Engineer: The target is a cyanovirin-N domain-containing protein from Aspergillus: MSDSVGHRIKDDRLEGKSTLHYKGLKNDKTWTADQTLNLDKYFGDSDGYFVTPSHGYAEKAKDAEEIREYVDEKRPDEPKLRAHLLRNNGEYRYQGVVLDDYFDVDDDGKLQYL

The starting binder is a nanobody, numbered sequentially along its chain: QVQLQESGGGLVQAGGSLRLSCAASGTISRIKIMGWYRQAPGKEREFVATILEPGDANYADSVKGRFTISRDNAKNTVYLQMNSLKPEDTAVYYCAVLVRNGGLHEYWGQGTQVTVSS

The two are predicted to dock like this:
């Protein structure tokens, strides 16, 4: 059944390093207008790993993107935040978080942090 | 409908350990959050620990370093390992889950008594 974030948002794209644009599927099966979520409010960087609950990853990131990736049979096409995150030693680590692991789409089609 | 079955409570001496378990059954698509709360006599129910699907855990300050929450997503089961127990941990412990079944629904267990004697 299509209840994951990947099934309930569309036209998702990242502006800059942290502003996710998306349309959400409401419980009445209509789509919202374009909405935004500031991902920088929910994730930080600890030695090149995304950490949550936290904030401020964007200033330590490069090549941040939102891409759709396979996760498992029930989640074959899920939005994932990817970035190279600055480590304590000055190197970068390529990391990602699956949005469905940390957010839900509410009845009004709005992403809510868990 | 989702049913929660708690187990593992009981009487233990201070300094001892207990492991609580809670299995969720019924019509379940995905459990987004599993957690433990507690209520001592005459007090409000308070947060103990929660754990998300990928394993990210949060704890109340009063239990950090002594309690560990974990979950087995294949069995829809959450555990609370309670070490270095103190008399002030005495309470009814409740399992709670947030389930995605077409909507986001909250379910609670019946509670299990934990009593820590001096």
């Amino acid at each position: 059944m299509s209840d994951s974030v990947g099934h309930r948002i569309k036209d998702d794209r990242l502006e800059g390093k942290s502003t996710l644009h998306y349309k959400g599927l409401k419980n009445d099966k209509t789509w919202t207008a374009d909405q935004t979520l500031n991902l920088d409010k929910y994730f930080g960087d600890s030695d090149g790993y995304f950490v949550t609950p936290s904030h401020g990853y964007a200033e330590k990131a490069k090549d941040a993107e939102e891409i759709r990736e396979y996760v498992d049979e029930k989640r074959p096409d899920e939005p994932k935040l990817r970035a190279h995150l600055l480590r304590n030693n000055g190197e970068y680590r390529y990391q990602g978080v699956v949005l469905d692991d940390y957010f839900d789409v509410d009845d009004d089609g709005k992403l809510q942090y868990l | 409908q989702v049913q929660l079955q708690e187990s593992g409570g009981g009487l233990v001496q201070a300094g001892g350990s207990l492991r609580l378990s809670c299995a969720a059954s019924g019509t379940i698509s995905r459990i987004k959050i599993m957690g433990w709360y507690r209520q001592a006599p005459g007090k409000e129910r308070e947060f103990v620990a929660t754990i998300l699907e990928p394993g990210d855990a949060n704890y109340a300050d009063s239990v950090k370093g002594r309690f560990t929450i974990s979950r087995d997503n294949a069995k829809n089961t959450v555990y609370l390992q309670m070490n270095s127990l103190k008399p002030e941990d005495t309470a009814v412990y409740y399992c709670a889950v947030l389930v995605r079944n077409g909507g986001l629904h909250e379910y609670w267990g019946q509670g299990t008594q934990v009593t820590v004697s001096s």

What is the site like?

Analyst: The structures and binding effects here are computed predictions, with no experimental measurements behind them. The site is largely acidic. In the binder, Arg30 and Lys32 of CDR1 form salt bridges with target Asp100, and Arg100 of CDR3 pairs with target Asp104. CDR2 rests against target Tyr102, and CDR1 against target Leu114. Each variant is compared with the parent, meaning the best design so far.

Engineer: What does L52G/P54R do in CDR2?

Analyst: It is predicted to destabilize the complex greatly. Binder Leu52 and Pro54 both lie against target Tyr102, with the proline also meeting target Asp101, and the variant has no reliable placement. Losing nonpolar cover for the ring is a plausible cause, though neither swap is isolated.

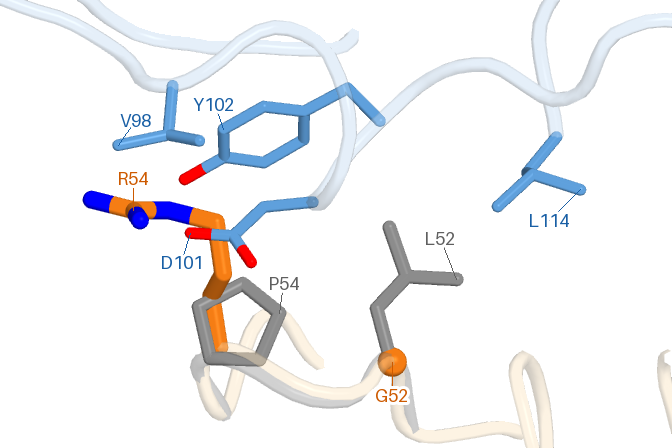
L52G/P54R on the parent's pose, with old side chains gray, new ones orange, and target Asp101, Tyr102 and Leu114 blue. Dashes in these pictures mark polar contacts in a single prediction; some don't hold up in repeat predictions, and the text doesn't count them.

Engineer: And I33W in CDR1?

Analyst: Predicted affinity decreases. Binder Ile33 sits against target Leu114, where a tryptophan may be too bulky, but the variant's position is too uncertain to tell.

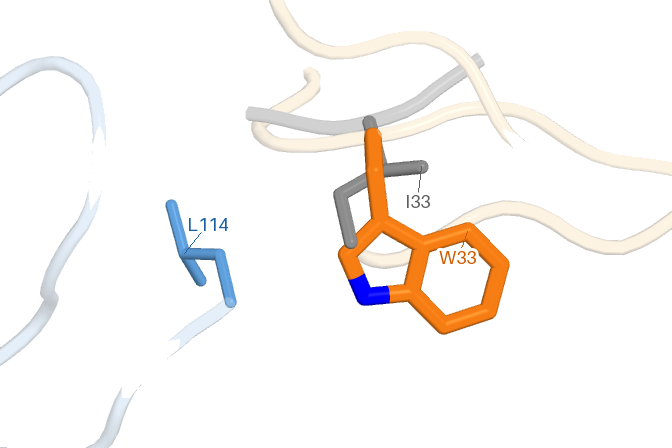
I33W beside target Leu114.

Engineer: How does L98Y in CDR3 fare?

Analyst: It is expected to be a much weaker binder. Binder Leu98 only grazes target Leu114, and no dependable arrangement emerges with tyrosine. That small contact does not explain so large a loss.

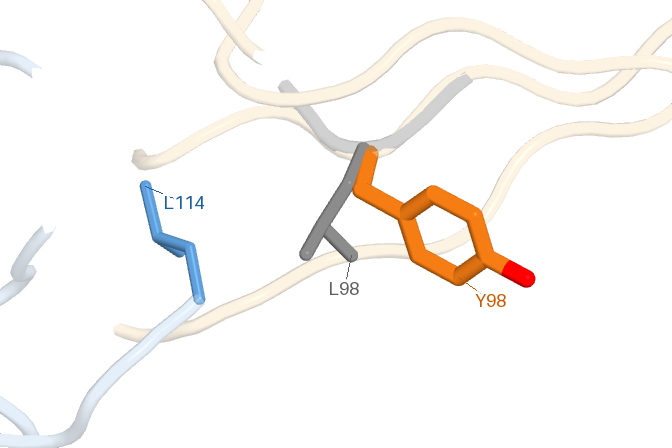
L98Y on the parent's pose, with target Leu114.

Engineer: What about K32L/R100Q, in CDR1 and CDR3?

Analyst: It comes out far behind in the prediction. Binder Lys32 and Arg100 pair with target Asp100 and Asp104, respectively, and both hydrogen-bond to the target backbone. The variant cannot be placed with confidence, probably because neutral replacements give up those salt bridges.

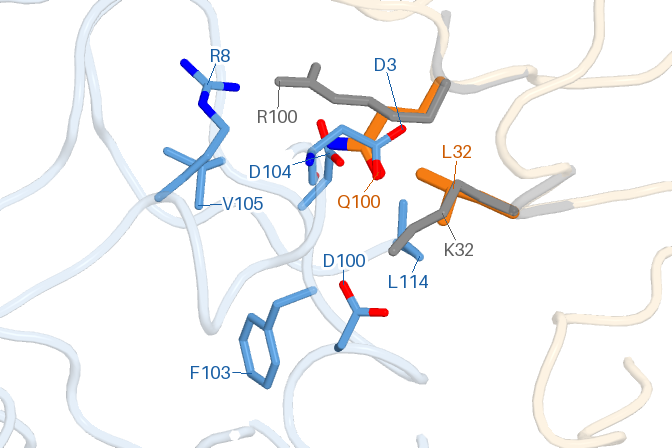
K32L/R100Q on the parent's pose, with target Asp100, Asp104 and Val105.

Engineer: And R30Q/L104Y, in the same loops?

Analyst: This variant is predicted to bind far more weakly. Binder Arg30 pairs with target Asp100, although it lies near the like charge of target Arg75, and binder Leu104 leans on target Asp104. The new geometry is unresolved, so lost charge, added bulk or both could be responsible.

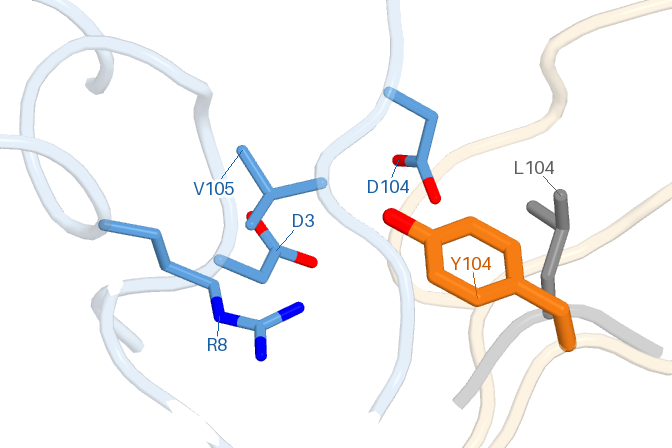
L104Y on the parent's pose, with target Asp104 and Val105.

Engineer: What happens with S29R/G102D?

Analyst: Predicted affinity increases, and this becomes the parent. In CDR1, Ser29 only brushes target Lys74, whereas Arg29 forms a salt bridge with target Asp3. CDR3 position 102 has no lasting contact before or after, and binder Lys32 gains packing against target Asp104. The new charge pair is a plausible contributor, but the gain belongs to both swaps together.

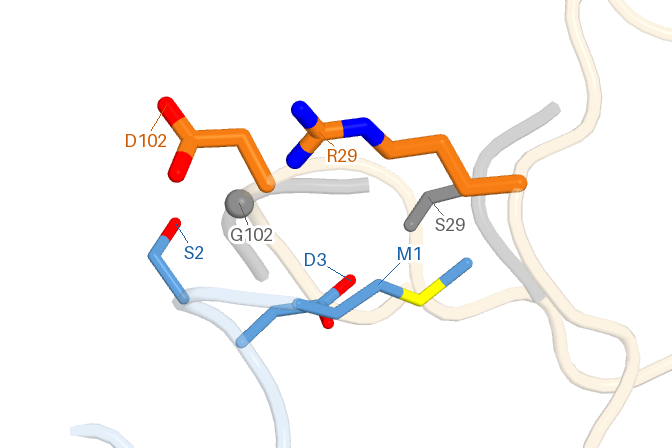
S29R/G102D with target Met1, Ser2 and Asp3.

Engineer: What about P54V in CDR2?

Analyst: It is predicted to stabilize the complex and is carried forward. Valine meets target Asp101 and Tyr102, as proline does. Elsewhere, binder Arg30 gains a salt bridge with target Asp3, and binder Glu53 is no longer near the like charge of target Asp101, although binder Lys32 loses its hydrogen bonds to the target backbone. The benefit may come from the loops settling differently.

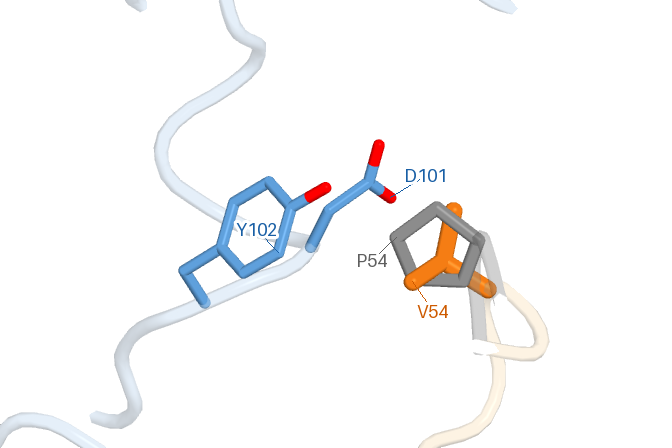
P54V beside target Asp101 and Tyr102.

Engineer: And K32R in CDR1?

Analyst: It is predicted to bind much more tightly and becomes the parent. Arginine keeps lysine's salt bridges with target Asp100 and Asp104 and its packing against target Leu114, while adding hydrogen bonds to the backbone of target Asp100 and Phe103. Its broad guanidinium group likely serves more acceptors at once. Binder Leu52 also gains contact with target Leu114, and binder Arg100 and Asp102 with target Arg8.

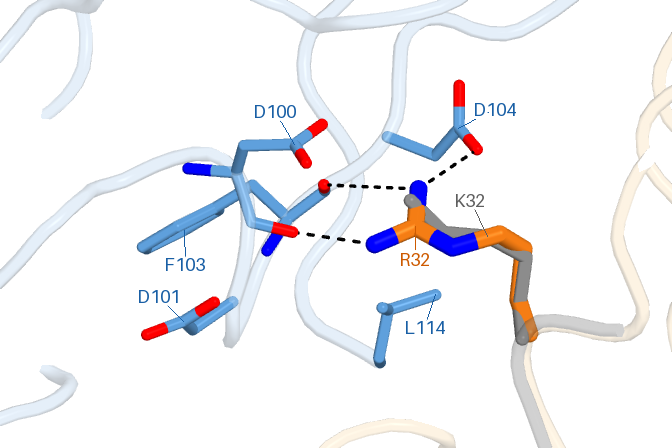
K32R with target Asp100, Phe103, Asp104 and Leu114.

Engineer: How does R100Y/D102I in CDR3 do?

Analyst: Predicted affinity decreases sharply. Binder Arg100 pairs with target Asp104, and binder Asp102 has a backbone hydrogen bond with target Arg8. No trustworthy pose emerges for the variant. Tyrosine cannot supply the salt bridge, which may account for part of the loss.

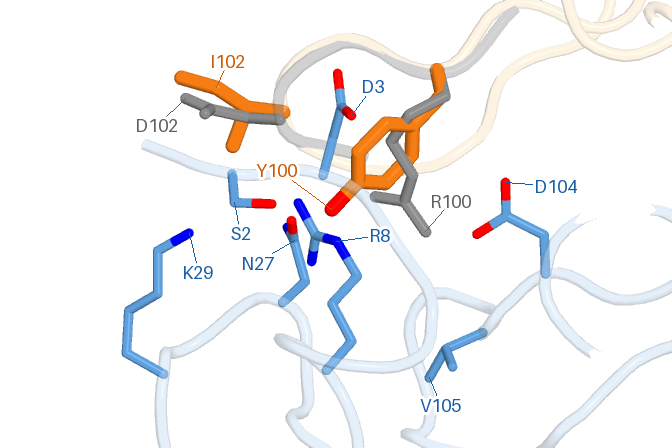
R100Y/D102I on the parent's pose, with target Asp3, Arg8 and Asp104.

Engineer: And L52V/L104I, in CDR2 and CDR3?

Analyst: The pair is predicted to destabilize the complex severely. Binder Leu52 spans target Tyr102 and Leu114, while binder Leu104 touches target Asp104 and has a backbone hydrogen bond with target Asp107. The variant's contacts are uncertain. Both replacements are nonpolar but branch nearer the backbone, suggesting that shape matters at one or both positions.

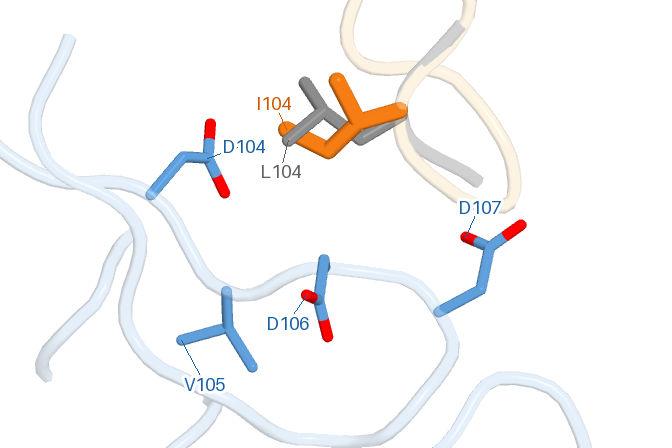
L104I on the parent's pose, with target Asp104 and Asp107.

Engineer: What does R32Q/L104V do?

Analyst: It falls far behind in the prediction, with no well-defined pose. In CDR1, glutamine can donate hydrogen bonds but lacks the charge that pairs Arg32 with target Asp100 and Asp104. In CDR3, valine shortens the side chain resting on target Asp104. Either change could matter.

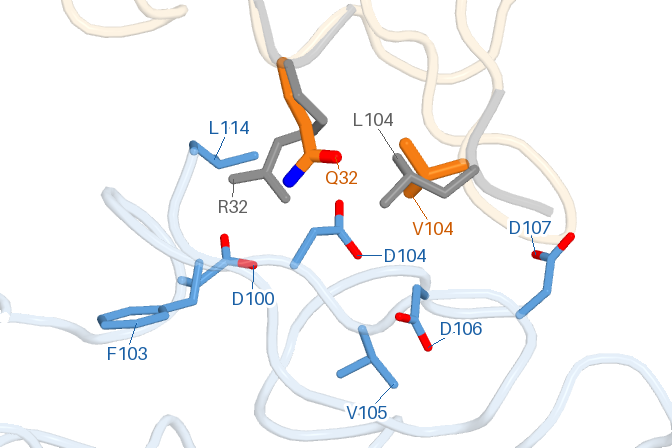
R32Q/L104V on the parent's pose, with target Asp100, Asp104 and Asp107.

Engineer: What about D102N/H105R in CDR3?

Analyst: Predicted affinity is about the same, so the parent stays. Binder Asn102 keeps the backbone hydrogen bond with target Arg8, and binder Arg105 turns histidine's faint contact with target Asp107 into a salt bridge. The cost of shedding water may offset that attraction.

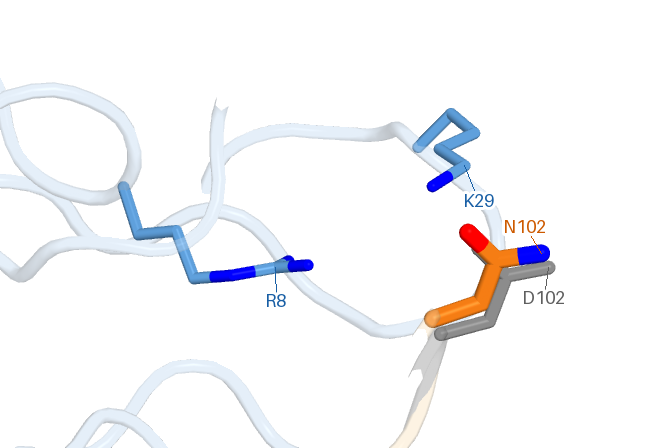
D102N with target Arg8 and Lys29.

Engineer: And G103S, in the same loop?

Analyst: It comes out level in the prediction and is not adopted. Glycine scarcely reaches target Asn27 and Asp107, while serine hydrogen-bonds to both. However, binder Asp102 loses its bond with target Arg8, so the changes may cancel.

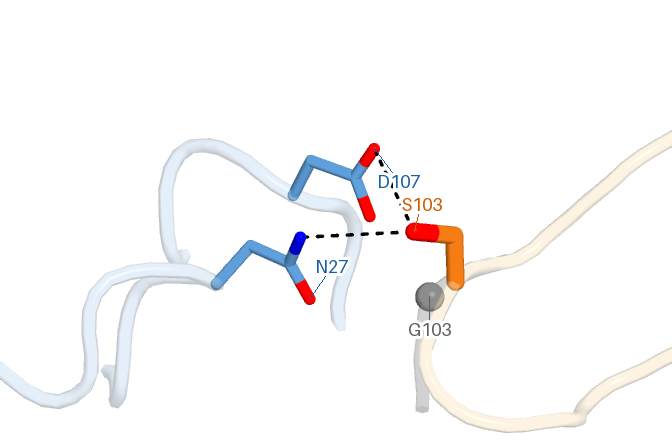
G103S beside target Asn27 and Asp107.

Engineer: How does L52I/D102Y fare?

Analyst: It is expected to be a weaker binder. In CDR2, Ile52 retains target Tyr102 but loses target Leu114. In CDR3, the new tyrosine only skims target Asp3 and Arg8, without the backbone hydrogen bond. Binder Arg30 and Asp56 also lose packing, so a generally looser fit may explain the result.

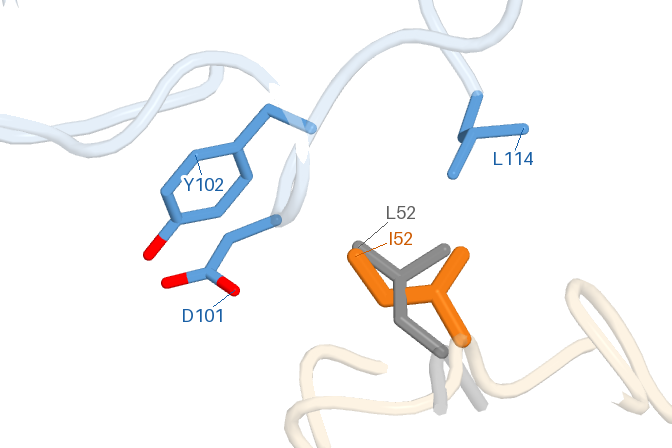
L52I with target Asp101, Tyr102 and Leu114.

Engineer: And V54N/L98Y, in CDR2 and CDR3?

Analyst: It is predicted to bind much more weakly. Binder Val54 rests on target Asp101 and Tyr102, whereas the polar asparagine just grazes the aspartate. Binder Tyr98 makes no consistent contact, and other contacts with target Leu114 and Arg8 disappear. L98Y alone is very costly in the starting design, so the asparagine's share is unclear.

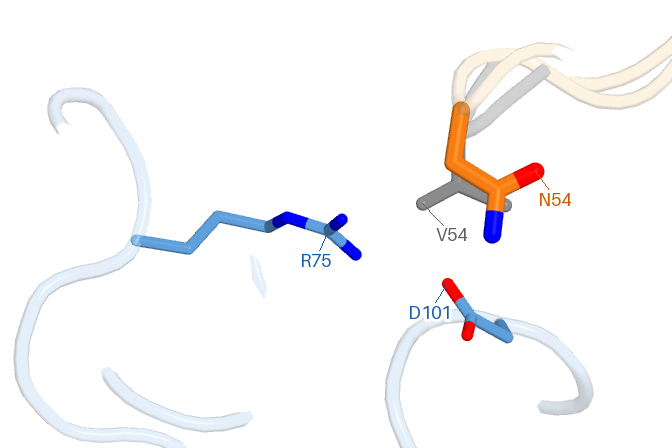
V54N with target Arg75 and Asp101, the parent laid onto the variant's pose.

Engineer: What about L98G?

Analyst: Predicted affinity decreases steeply, and the binder has no clear placement. Its slight contact with target Leu114 is again a poor explanation. With both larger and smaller replacements doing badly, binder Leu98 may support the shape of CDR3.

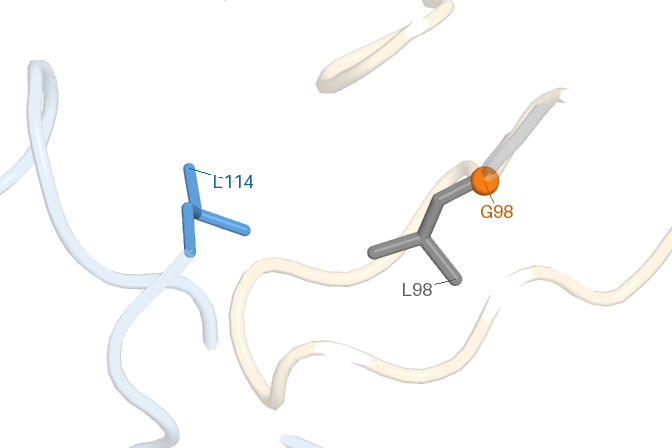
L98G on the parent's pose, with target Leu114.

Engineer: And R100Q alone?

Analyst: It is predicted to destabilize the complex greatly, leaving no reliable pose. Binder Arg100 pairs with target Asp104, hydrogen-bonds to the backbone of target Val105, and lies against target Asp3 and Arg8. This swap isolates its importance: arginine's charge and reach seem to outweigh any repulsion from target Arg8.

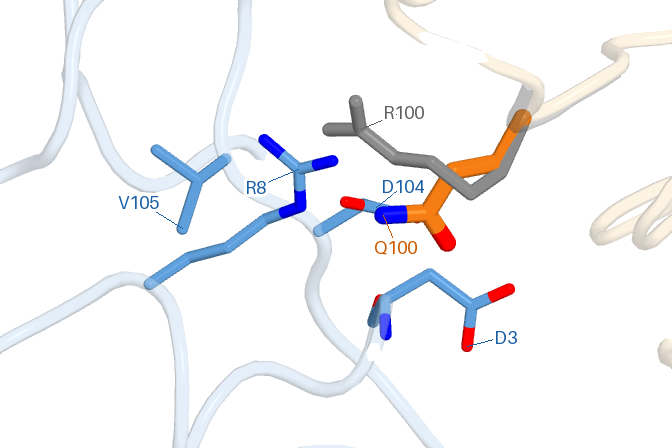
R100Q on the parent's pose, with target Asp3, Arg8, Asp104 and Val105.

Engineer: What does I33R/G103S do, in CDR1 and CDR3?

Analyst: It comes out ahead in the prediction and becomes the parent. Binder Ile33's packing against target Leu114 gives way to light arginine contacts with target Tyr113 and Leu114. Binder Ser103 again hydrogen-bonds to target Asn27 and Asp107, while binder Arg30 loses packing against target Asp3. Since G103S alone is neutral, Arg33 appears to help, by itself or with the serine. Its contacts do not show why, though attraction to the acidic surface is possible.

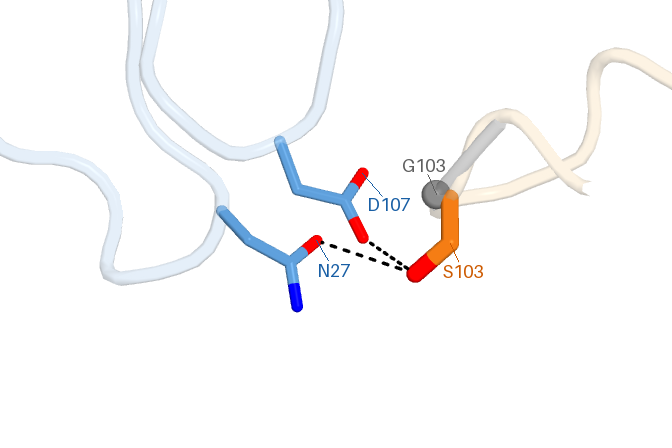
G103S with target Asn27 and Asp107.

Engineer: Which design is best overall?

Analyst: The one carrying S29R/K32R/I33R/P54V/G102D/G103S, which is expected to be a much stronger binder than the start: QVQLQESGGGLVQAGGSLRLSCAASGTIRRIRRMGWYRQAPGKEREFVATILEVGDANYADSVKGRFTISRDNAKNTVYLQMNSLKPEDTAVYYCAVLVRNDSLHEYWGQGTQVTVSS

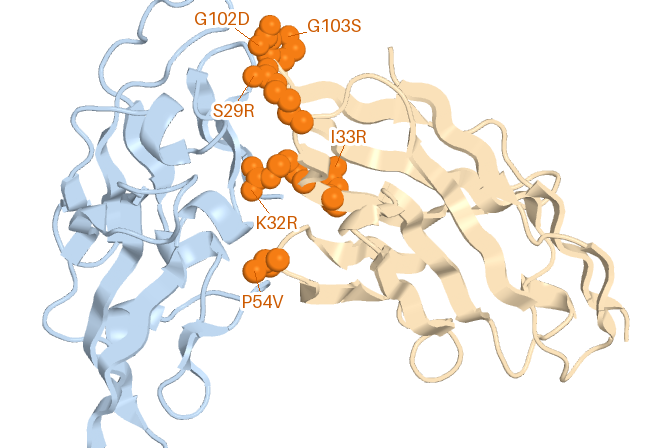
The final complex, with the target pale blue, the binder pale orange, and side chains that differ from the start as orange spheres.

Engineer: What does this target want from a binder?

Analyst: The predictions favor arginines that meet its aspartates, especially those that also bond to its backbone. Binder Arg32 serves target Asp100 and Asp104, and binder Arg100 serves target Asp104 and Val105. These have the clearest support, while binder Arg29 and Arg30 add salt bridges with target Asp3 and Asp100.

Around those charges, the predictions favor leucine at binder position 52 and valine at 54 against target Tyr102, with leucines kept at binder positions 98 and 104. The evidence for 52 and 104 comes only from paired swaps. Binder Ser103 supplies hydrogen bonds and is favored together with Arg33.

They disfavor neutral replacements for the central arginines, tryptophan at binder position 33, glycine or tyrosine at 98, and variants that reshape the packing leucines. An extra salt bridge or hydrogen bond does not always raise predicted affinity, so each needs weighing against what changes elsewhere in the interface.